The target is a STAS domain-containing protein from Trebonia sp.

Target sequence: MNTDPPSTGSDSLAFSVSREAGYAVLSVAGNIDTGTEQRFRDALASVLAHGAPRIVVDLSRVAFMSSAGVGVLMGVRRVLADAGGSLVLASPHGEVAQVLSITGVAEVIPVAASVADAVAALGS

Starting binder sequence: DEDEDEDEEFPKEFLRAFAKILRSLREVFRAAIRGDDDDDEFFKKLRKLRESLNSDPLQKVLEYGRNNPAARKLYRKLRIFIRIL

Modelled complex:
Amino acid sequence: MNTDPPSTGSDSLAFSVSREAGYAVLSVAGNIDTGTEQRFRDALASVLAHGAPRIVVDLSRVAFMSSAGVGVLMGVRRVLADAGGSLVLASPHGEVAQVLSITGVAEVIPVAASVADAVAALGS
Amino acid sequence: DEDEDEDEEFPKEFLRAFAKILRSLREVFRAAIRGDDDDDEFFKKLRKLRESLNSDPLQKVLEYGRNNPAARKLYRKLRIFIRIL
Repeated sequence: MNTDPPSTGSDSLAFSVSREAGYAVLSVAGNIDTGTEQRFRDALASVLAHGAPRIVVDLSRVAFMSSAGVGVLMGVRRVLADAGGSLVLASPHGEVAQVLSITGVAEVIPVAASVADAVAALGS
Repeated sequence: DEDEDEDEEFPKEFLRAFAKILRSLREVFRAAIRGDDDDDEFFKKLRKLRESLNSDPLQKVLEYGRNNPAARKLYRKLRIFIRIL
């Protein structure tokens, strides 16, 4: 138990990717803060590099997201929009839903209650 | 003796500081949404906003909010907001 040193940030932030025809789902678990922001950026960059034209980011297991993390999402949205694709956020809750509202980003990045609803919004 | 009268003297400053921080954050995002700022300018502005949270006047408002029962709900909201920066 005490053999678990403080994570390098990767242990407190985990990702999984589900690739489908025409879209990808990036599932995120943990906290997106200044210490993990770069890992969040790198995960999304990897999904973009594989050429998915449409991305769902599943936030159902994200307990906290900094404004810098919201900024990463805005950068990804811009890249996808420039390429004719789209970004949808799924299942933000608690403080994450609040930061999306406070920043006004929920007005320009569609937010869905579930991954299924987010995929439907992509037109899958 | 209760100090309730002193509590009423501080909530207005707390509310103004909170509103200013929130407005500033939304302005940073609005400029990026409009396309006026690229990523470098956006993150530079976020850094500046975070640095302003370390200013003596804002720290005094946070201290008042922490120690003032009438501002407890607003203090909790402000702490959430500070954490997201």

All structures, and the effect of every sequence change, were inferred from computational predictions rather than measured.

Round 1 introduced F29D, A32W, F81Y and I84S into the binder. Phe29 had rested on target Ser67, Val70, Met74, Thr103 and Val105, and Ile84 on target Ser66, Ser67 and Val99; the other two made marginal contact. Computed binding went down sharply, and no reliable pose emerged. Placing a charge on a largely nonpolar patch was one plausible cause.

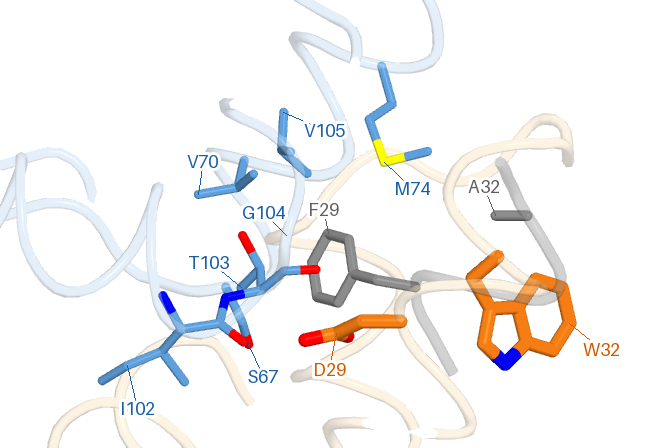
F29D and A32W overlaid on the earlier pose near target Val70, Met74 and Val105, with old side chains gray, new ones orange and target residues blue. In every panel, a dashed line is a polar contact in that particular model; the text counts only contacts that most of the models share.

Round 2 paired L25I with L46M, replacing leucines that lay against target Thr103 and against Ser67 and Ala68, respectively. The predicted effect was negative. Both mutations preserved hydrophobicity, suggesting that shape mattered, but the pose was too uncertain to show how.

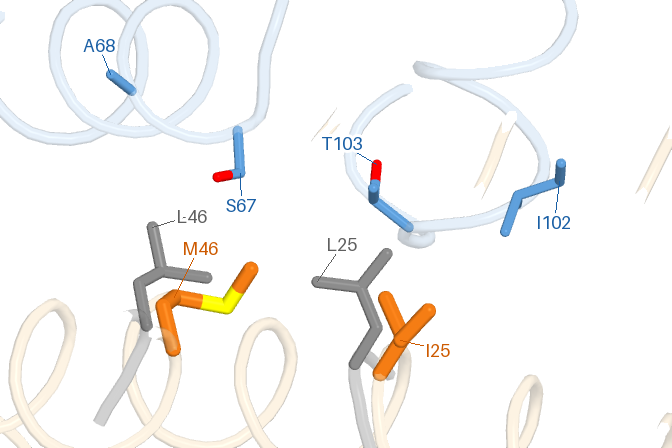
L25I and L46M beside target Ser67, Ala68 and Thr103.

Round 3 combined F29L, R50E, I80V and R83Q. Binder Phe29 had covered the nonpolar patch, Arg50 and Ile80 had grazed the target, and Arg83 had touched target Phe64 and formed a salt bridge with Glu95. The set was predicted to be strongly deleterious, leaving no dependable pose. Removing the salt bridge may have contributed.

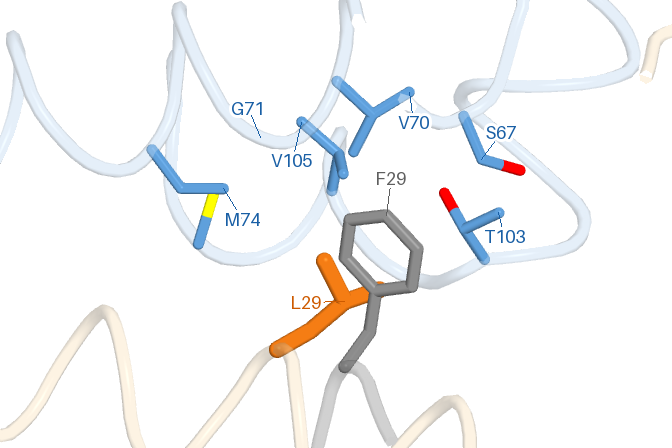
F29L among target Val70, Met74 and Val105.

Round 4 tried R26Q, F29R, F42V and F81L. Besides Phe29 and the marginal Phe81, this replaced binder Phe42, which lay on target Gly71, and binder Arg26, which bonded to target Glu107 and the backbone of Ser101 and Ile102. Computed binding fell steeply, and the binder could not be placed reliably. Charge at position 29 was again a possible cause.

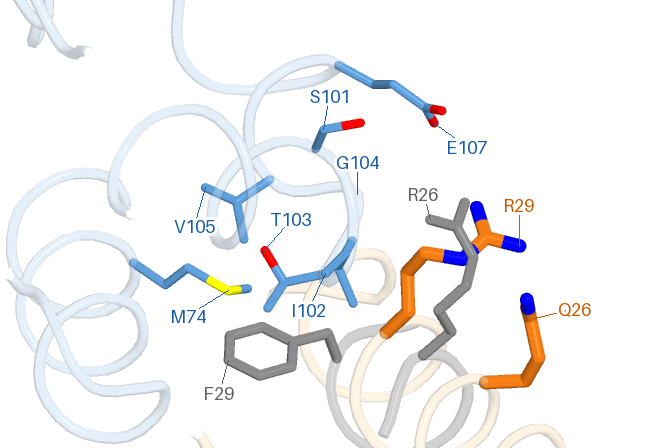
F29R and R26Q overlaid on the earlier pose near target Met74, Ile102 and Glu107.

Round 5 made D39E, F43L, L46T and I84F. Binder Asp39 had paired with target Arg78, Phe43 and Leu46 had together covered target Ser67, Ala68 and Gly71, and Ile84 had met target Ser66, Ser67 and Val99. The predicted effect was positive, and this became the best design so far. Phe84 kept a backbone hydrogen bond to target Ser67 and also reached Met65, Val70 and Thr103. Binder Glu39 paired with target Arg41, while binder Leu43 and Thr46 touched less than their predecessors. The ring at position 84 probably filled its site better, although its effect was not isolated.

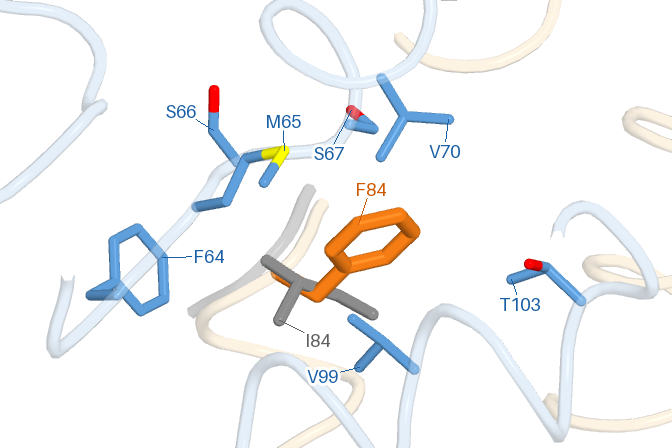
I84F among target Met65, Ser67, Val70, Val99 and Thr103.

Round 6 brought F10M, L25Y, A32Y and I33D. Binder Phe10 had no steady contact, Leu25 lay on target Thr103, Ala32 brushed target Met74 and Arg78, and Ile33 met target Met74, Gly104 and Val108. Computed binding went up, and all four mutations were carried forward. Tyr32 lay against target Gly71 and Met74, hydrogen-bonded to the backbone of Gly71 and Gly75, and reached Arg78 through its own backbone. Asp33 formed a salt bridge with target Arg77, while Tyr25 stayed on target Thr103. Glycines leave a helix backbone exposed, which likely made room for the tyrosine, and the new charge pair may also have helped.

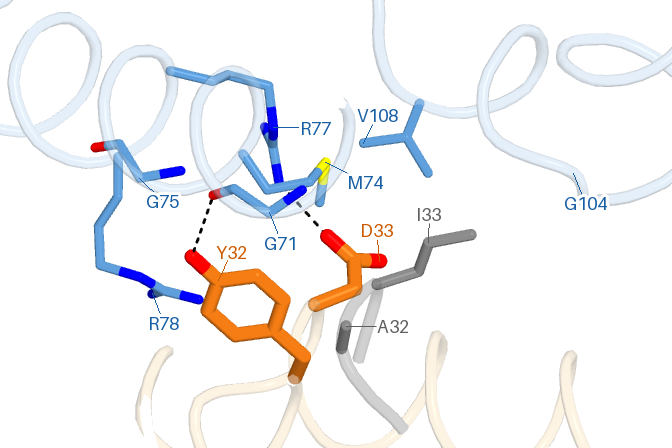
I33D and A32Y beside target Gly71, Met74, Gly75, Arg77 and Arg78.

Round 7 tested A19R, at a position without steady contact, and F29L, whose ring now touched target Val70, Met74, Val105 and Val108. The pair was predicted to be beneficial and joined the best design so far. Leu29 retained only target Met74 and Val105, but binder Tyr25 gained a hydrogen bond to target Ser67, and binder Lys77 and Ile80 reached target Ile102 and Val99, respectively. A smaller side chain may have let the helices settle. F29L had also appeared in round 3, so its value may depend on the accompanying residues.

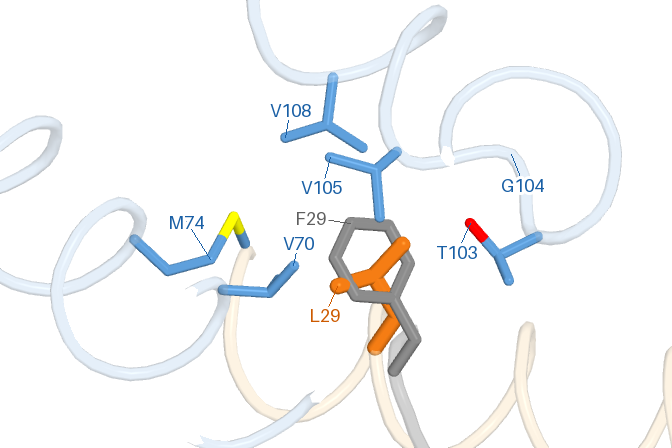
F29L near target Val70, Met74, Val105 and Val108.

Round 8 comprised F18L, Y32F, D33A and F84L. Binder Phe18 had skimmed target Ile102, Tyr32 had bonded to the target glycines, Asp33 had paired with target Arg77, and Phe84 had spanned target Ser66, Ser67, Val70, Val99 and Thr103. The predicted effect was strongly negative. The tyrosine's hydrogen bonds and the salt bridge disappeared, and Leu84 fell short of target Val70 and Thr103. These losses probably added up.

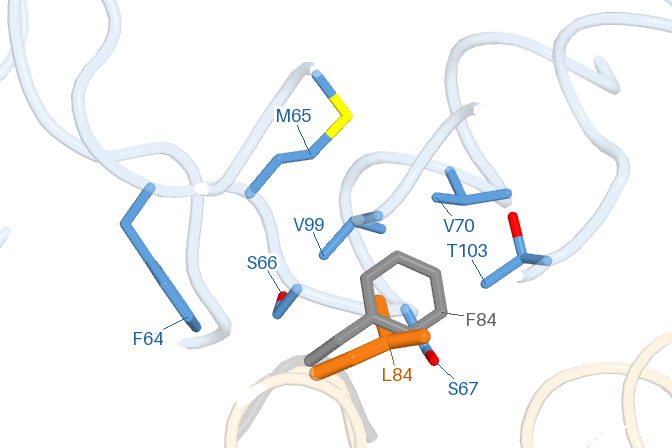
F84L among target Ser67, Val70, Val99 and Thr103.

Round 9 applied F18K, F42M, E51F and L85A. Of the replaced residues, only Phe42, on target Gly71, had made substantial contact. Computed binding dropped greatly. The binder adopted a different pose, with Met42 against target Val17 and Ser46, so the flat ring may have helped to fix the original placement.

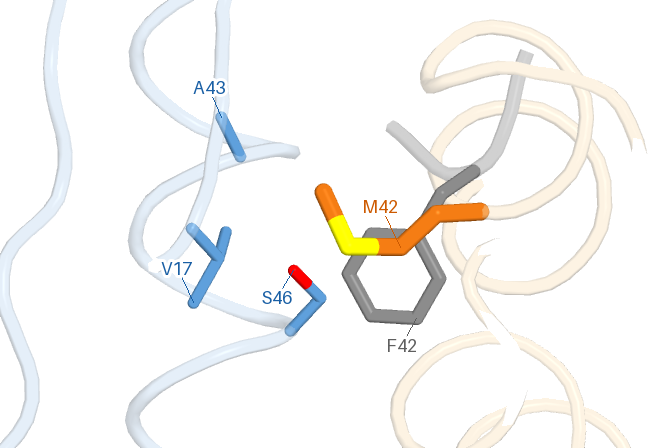
F42M, with the two binders overlaid, near target Val17, Ala43 and Ser46.

Round 10 joined E63Q, at a position lacking steady contact, to I80N, where isoleucine had touched target Glu95 and Val99. The pair was predicted to be neutral and was not kept. Asn80 stayed against target Glu95 and hydrogen-bonded to Gln98, perhaps offsetting the lost nonpolar contact.

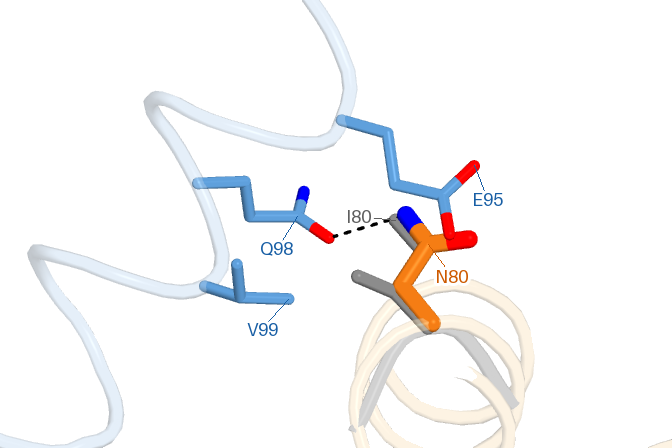
I80N beside target Glu95, Gln98 and Val99.

In round 11, F18L and D33K replaced a residue that grazed target Ile102 and the partner of target Arg77. Computed binding went down. Lys33 put a positive charge beside that arginine, and binder Tyr25 and Tyr32 lost hydrogen bonds to target Ser67 and Gly71. Repulsion in place of attraction was the likeliest explanation.

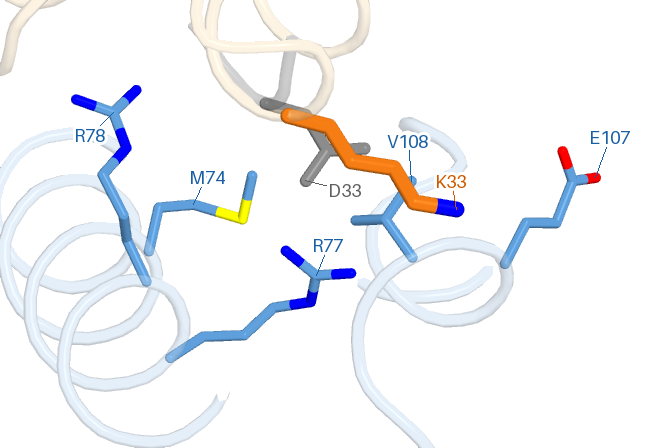
D33K near target Met74, Arg77 and Val108.

Round 12 introduced Y32L, E51R, N67R and I80N. Binder Tyr32 had engaged target Gly71, Met74, Gly75 and Arg78, and Ile80 target Glu95 and Val99; the others had no lasting contacts. Computed binding was essentially unchanged, and the best design so far stood. Leu32 kept target Met74 and the backbone bond to Arg78, while Asn80 again bonded to target Gln98. The hydrogen bonds to the glycines thus seemed dispensable, at least in this combination.

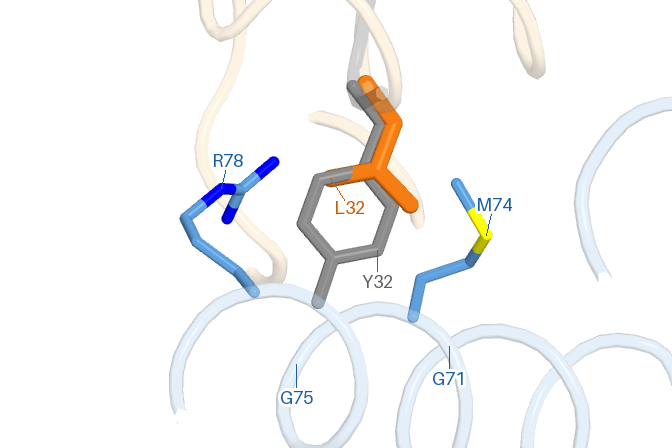
Y32L beside target Gly71, Met74, Gly75 and Arg78.

Round 13 tried D37I, in a loop without steady contact, and K77I, where lysine had leaned on target Ile102. The predicted effect was neutral, and neither mutation was retained. Binder Ile77 preserved that contact, suggesting that it relied on the lysine's carbon chain more than its charge.

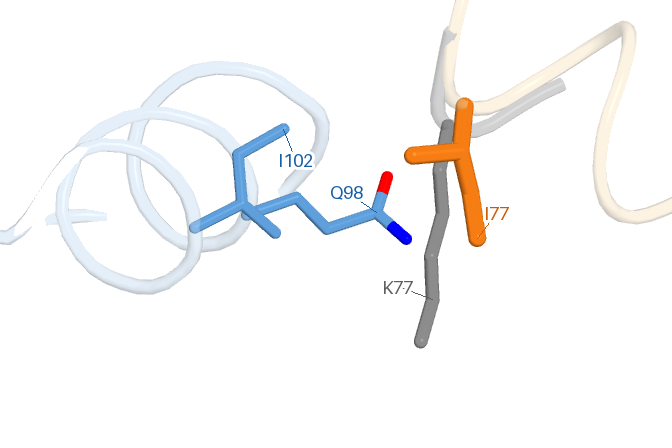
K77I near target Gln98 and Ile102.

Round 14 combined L22Q, R26K, L29A and L85R. Binder Leu22 and Arg26 had both engaged target Ile102, Leu29 had covered target Met74 and Val105, and Leu85 had brushed target Ser67. The set was predicted to be deleterious. Ala29 no longer reached target Val105, and Lys26 exchanged a hydrogen bond to the target backbone for a salt bridge with Glu107. Thinner coverage of the nonpolar patch may have outweighed the new contacts.

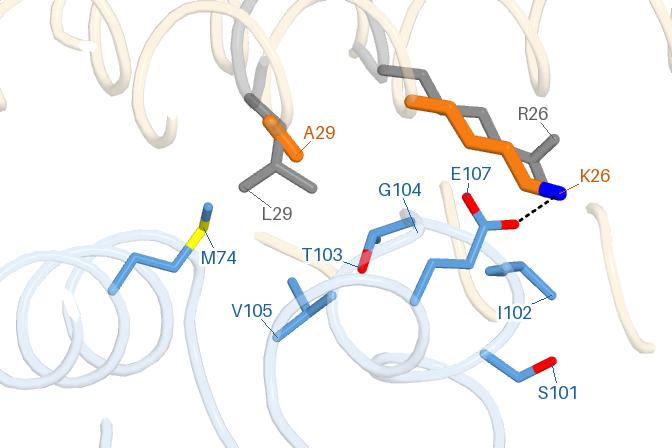
R26K and L29A near target Met74, Ile102, Val105 and Glu107.

Round 15 made Y32K, R34S, I80V and F84Y. Binder Tyr32 had lain over the target glycines, Arg34 had no steady partner, and Ile80 and Phe84 had shared target Val99. Computed binding declined sharply. Tyr84 reproduced the phenylalanine's contacts and Val80 traded target Val99 for Gln98, but Lys32 scarcely met the target. Lost packing at position 32 was a likely cause, although burying a hydroxyl at position 84 could also have been costly.

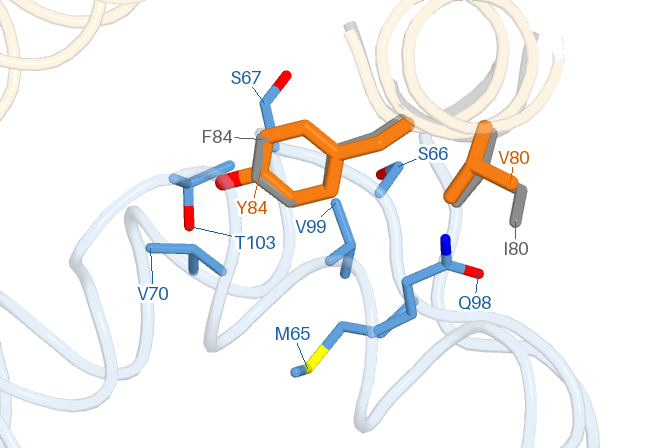
F84Y and I80V among target Ser67, Val70, Gln98 and Val99.

Round 16 tested L29S, D33E, G35S and F84I. Binder Leu29 and Phe84 had covered nonpolar target surface, Asp33 had paired with target Arg77, and Gly35 had skimmed target Arg78. The predicted effect was strongly negative, with no trustworthy pose. Shrinking two hydrophobic anchors at once may have been responsible.

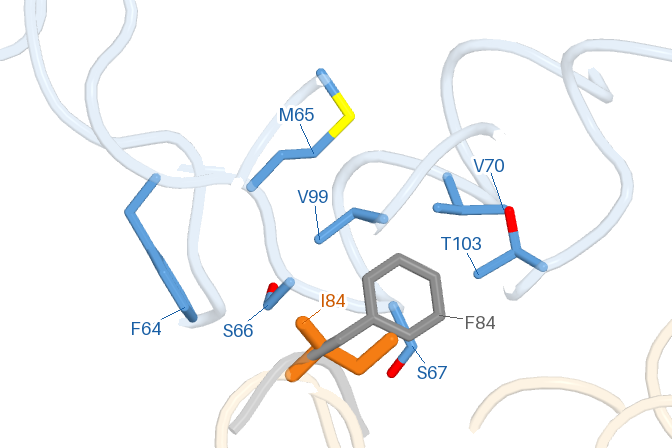
F84I near target Ser67, Val70, Val99 and Thr103.

Round 17 brought L22F, Y32N, E39Q and R83M. Binder Leu22 had touched target Ile102, Tyr32 had covered the target glycines, and Glu39 and Arg83 had paired with target Arg41 and Glu95. Computed binding decreased. Phe22 kept its contact, but Asn32 left the glycines and both salt bridges vanished, any of which could explain the decline.

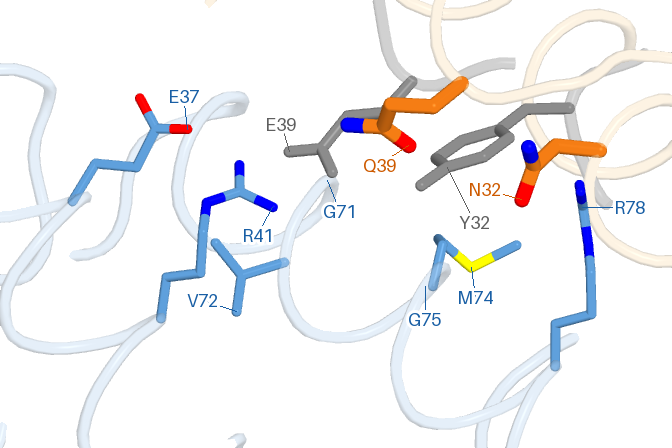
Y32N and E39Q near target Arg41, Gly71, Met74 and Arg78.

The best design overall came from round 7 and carried F10M, A19R, L25Y, F29L, A32Y, I33D, D39E, F43L, L46T and I84F. Its predicted binding was far better than that of the start, and its interface was modelled with confidence.

Final binder sequence: DEDEDEDEEMPKEFLRAFRKILRSYREVLRAYDRGDDDEDEFLKKTRKLRESLNSDPLQKVLEYGRNNPAARKLYRKLRIFIRFL

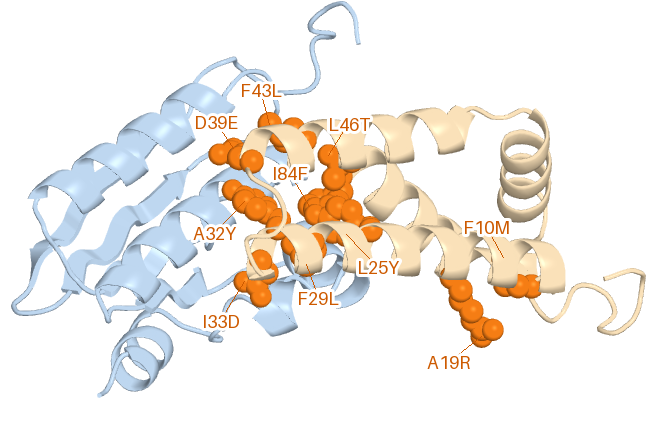
The final complex, with the target pale blue, the binder pale orange and side chains that differ from the start as orange spheres.

Although mutations were always tested in groups, the predictions favor a hydrophobic center: binder Phe84 against target Val70, Val99 and Thr103, with its backbone bonded to Ser67, and binder Leu29 against target Met74 and Val105. Beside these, they favor binder Tyr25 at target Ser67 and Thr103, binder Phe42 on target Gly71, and tyrosine or leucine at position 32 on target Met74. Around this center they favor complementary charges, with binder Asp33, Glu39 and Arg83 facing target Arg77, Arg41 and Glu95. Binder positions 77 and 80 tolerated isoleucine and asparagine, respectively. The features to avoid, all found in variants with lower computed binding, are small or charged residues at binder position 29, lysine or asparagine at 32, a positive charge at 33, and loss of Phe42, Arg83 or Phe84.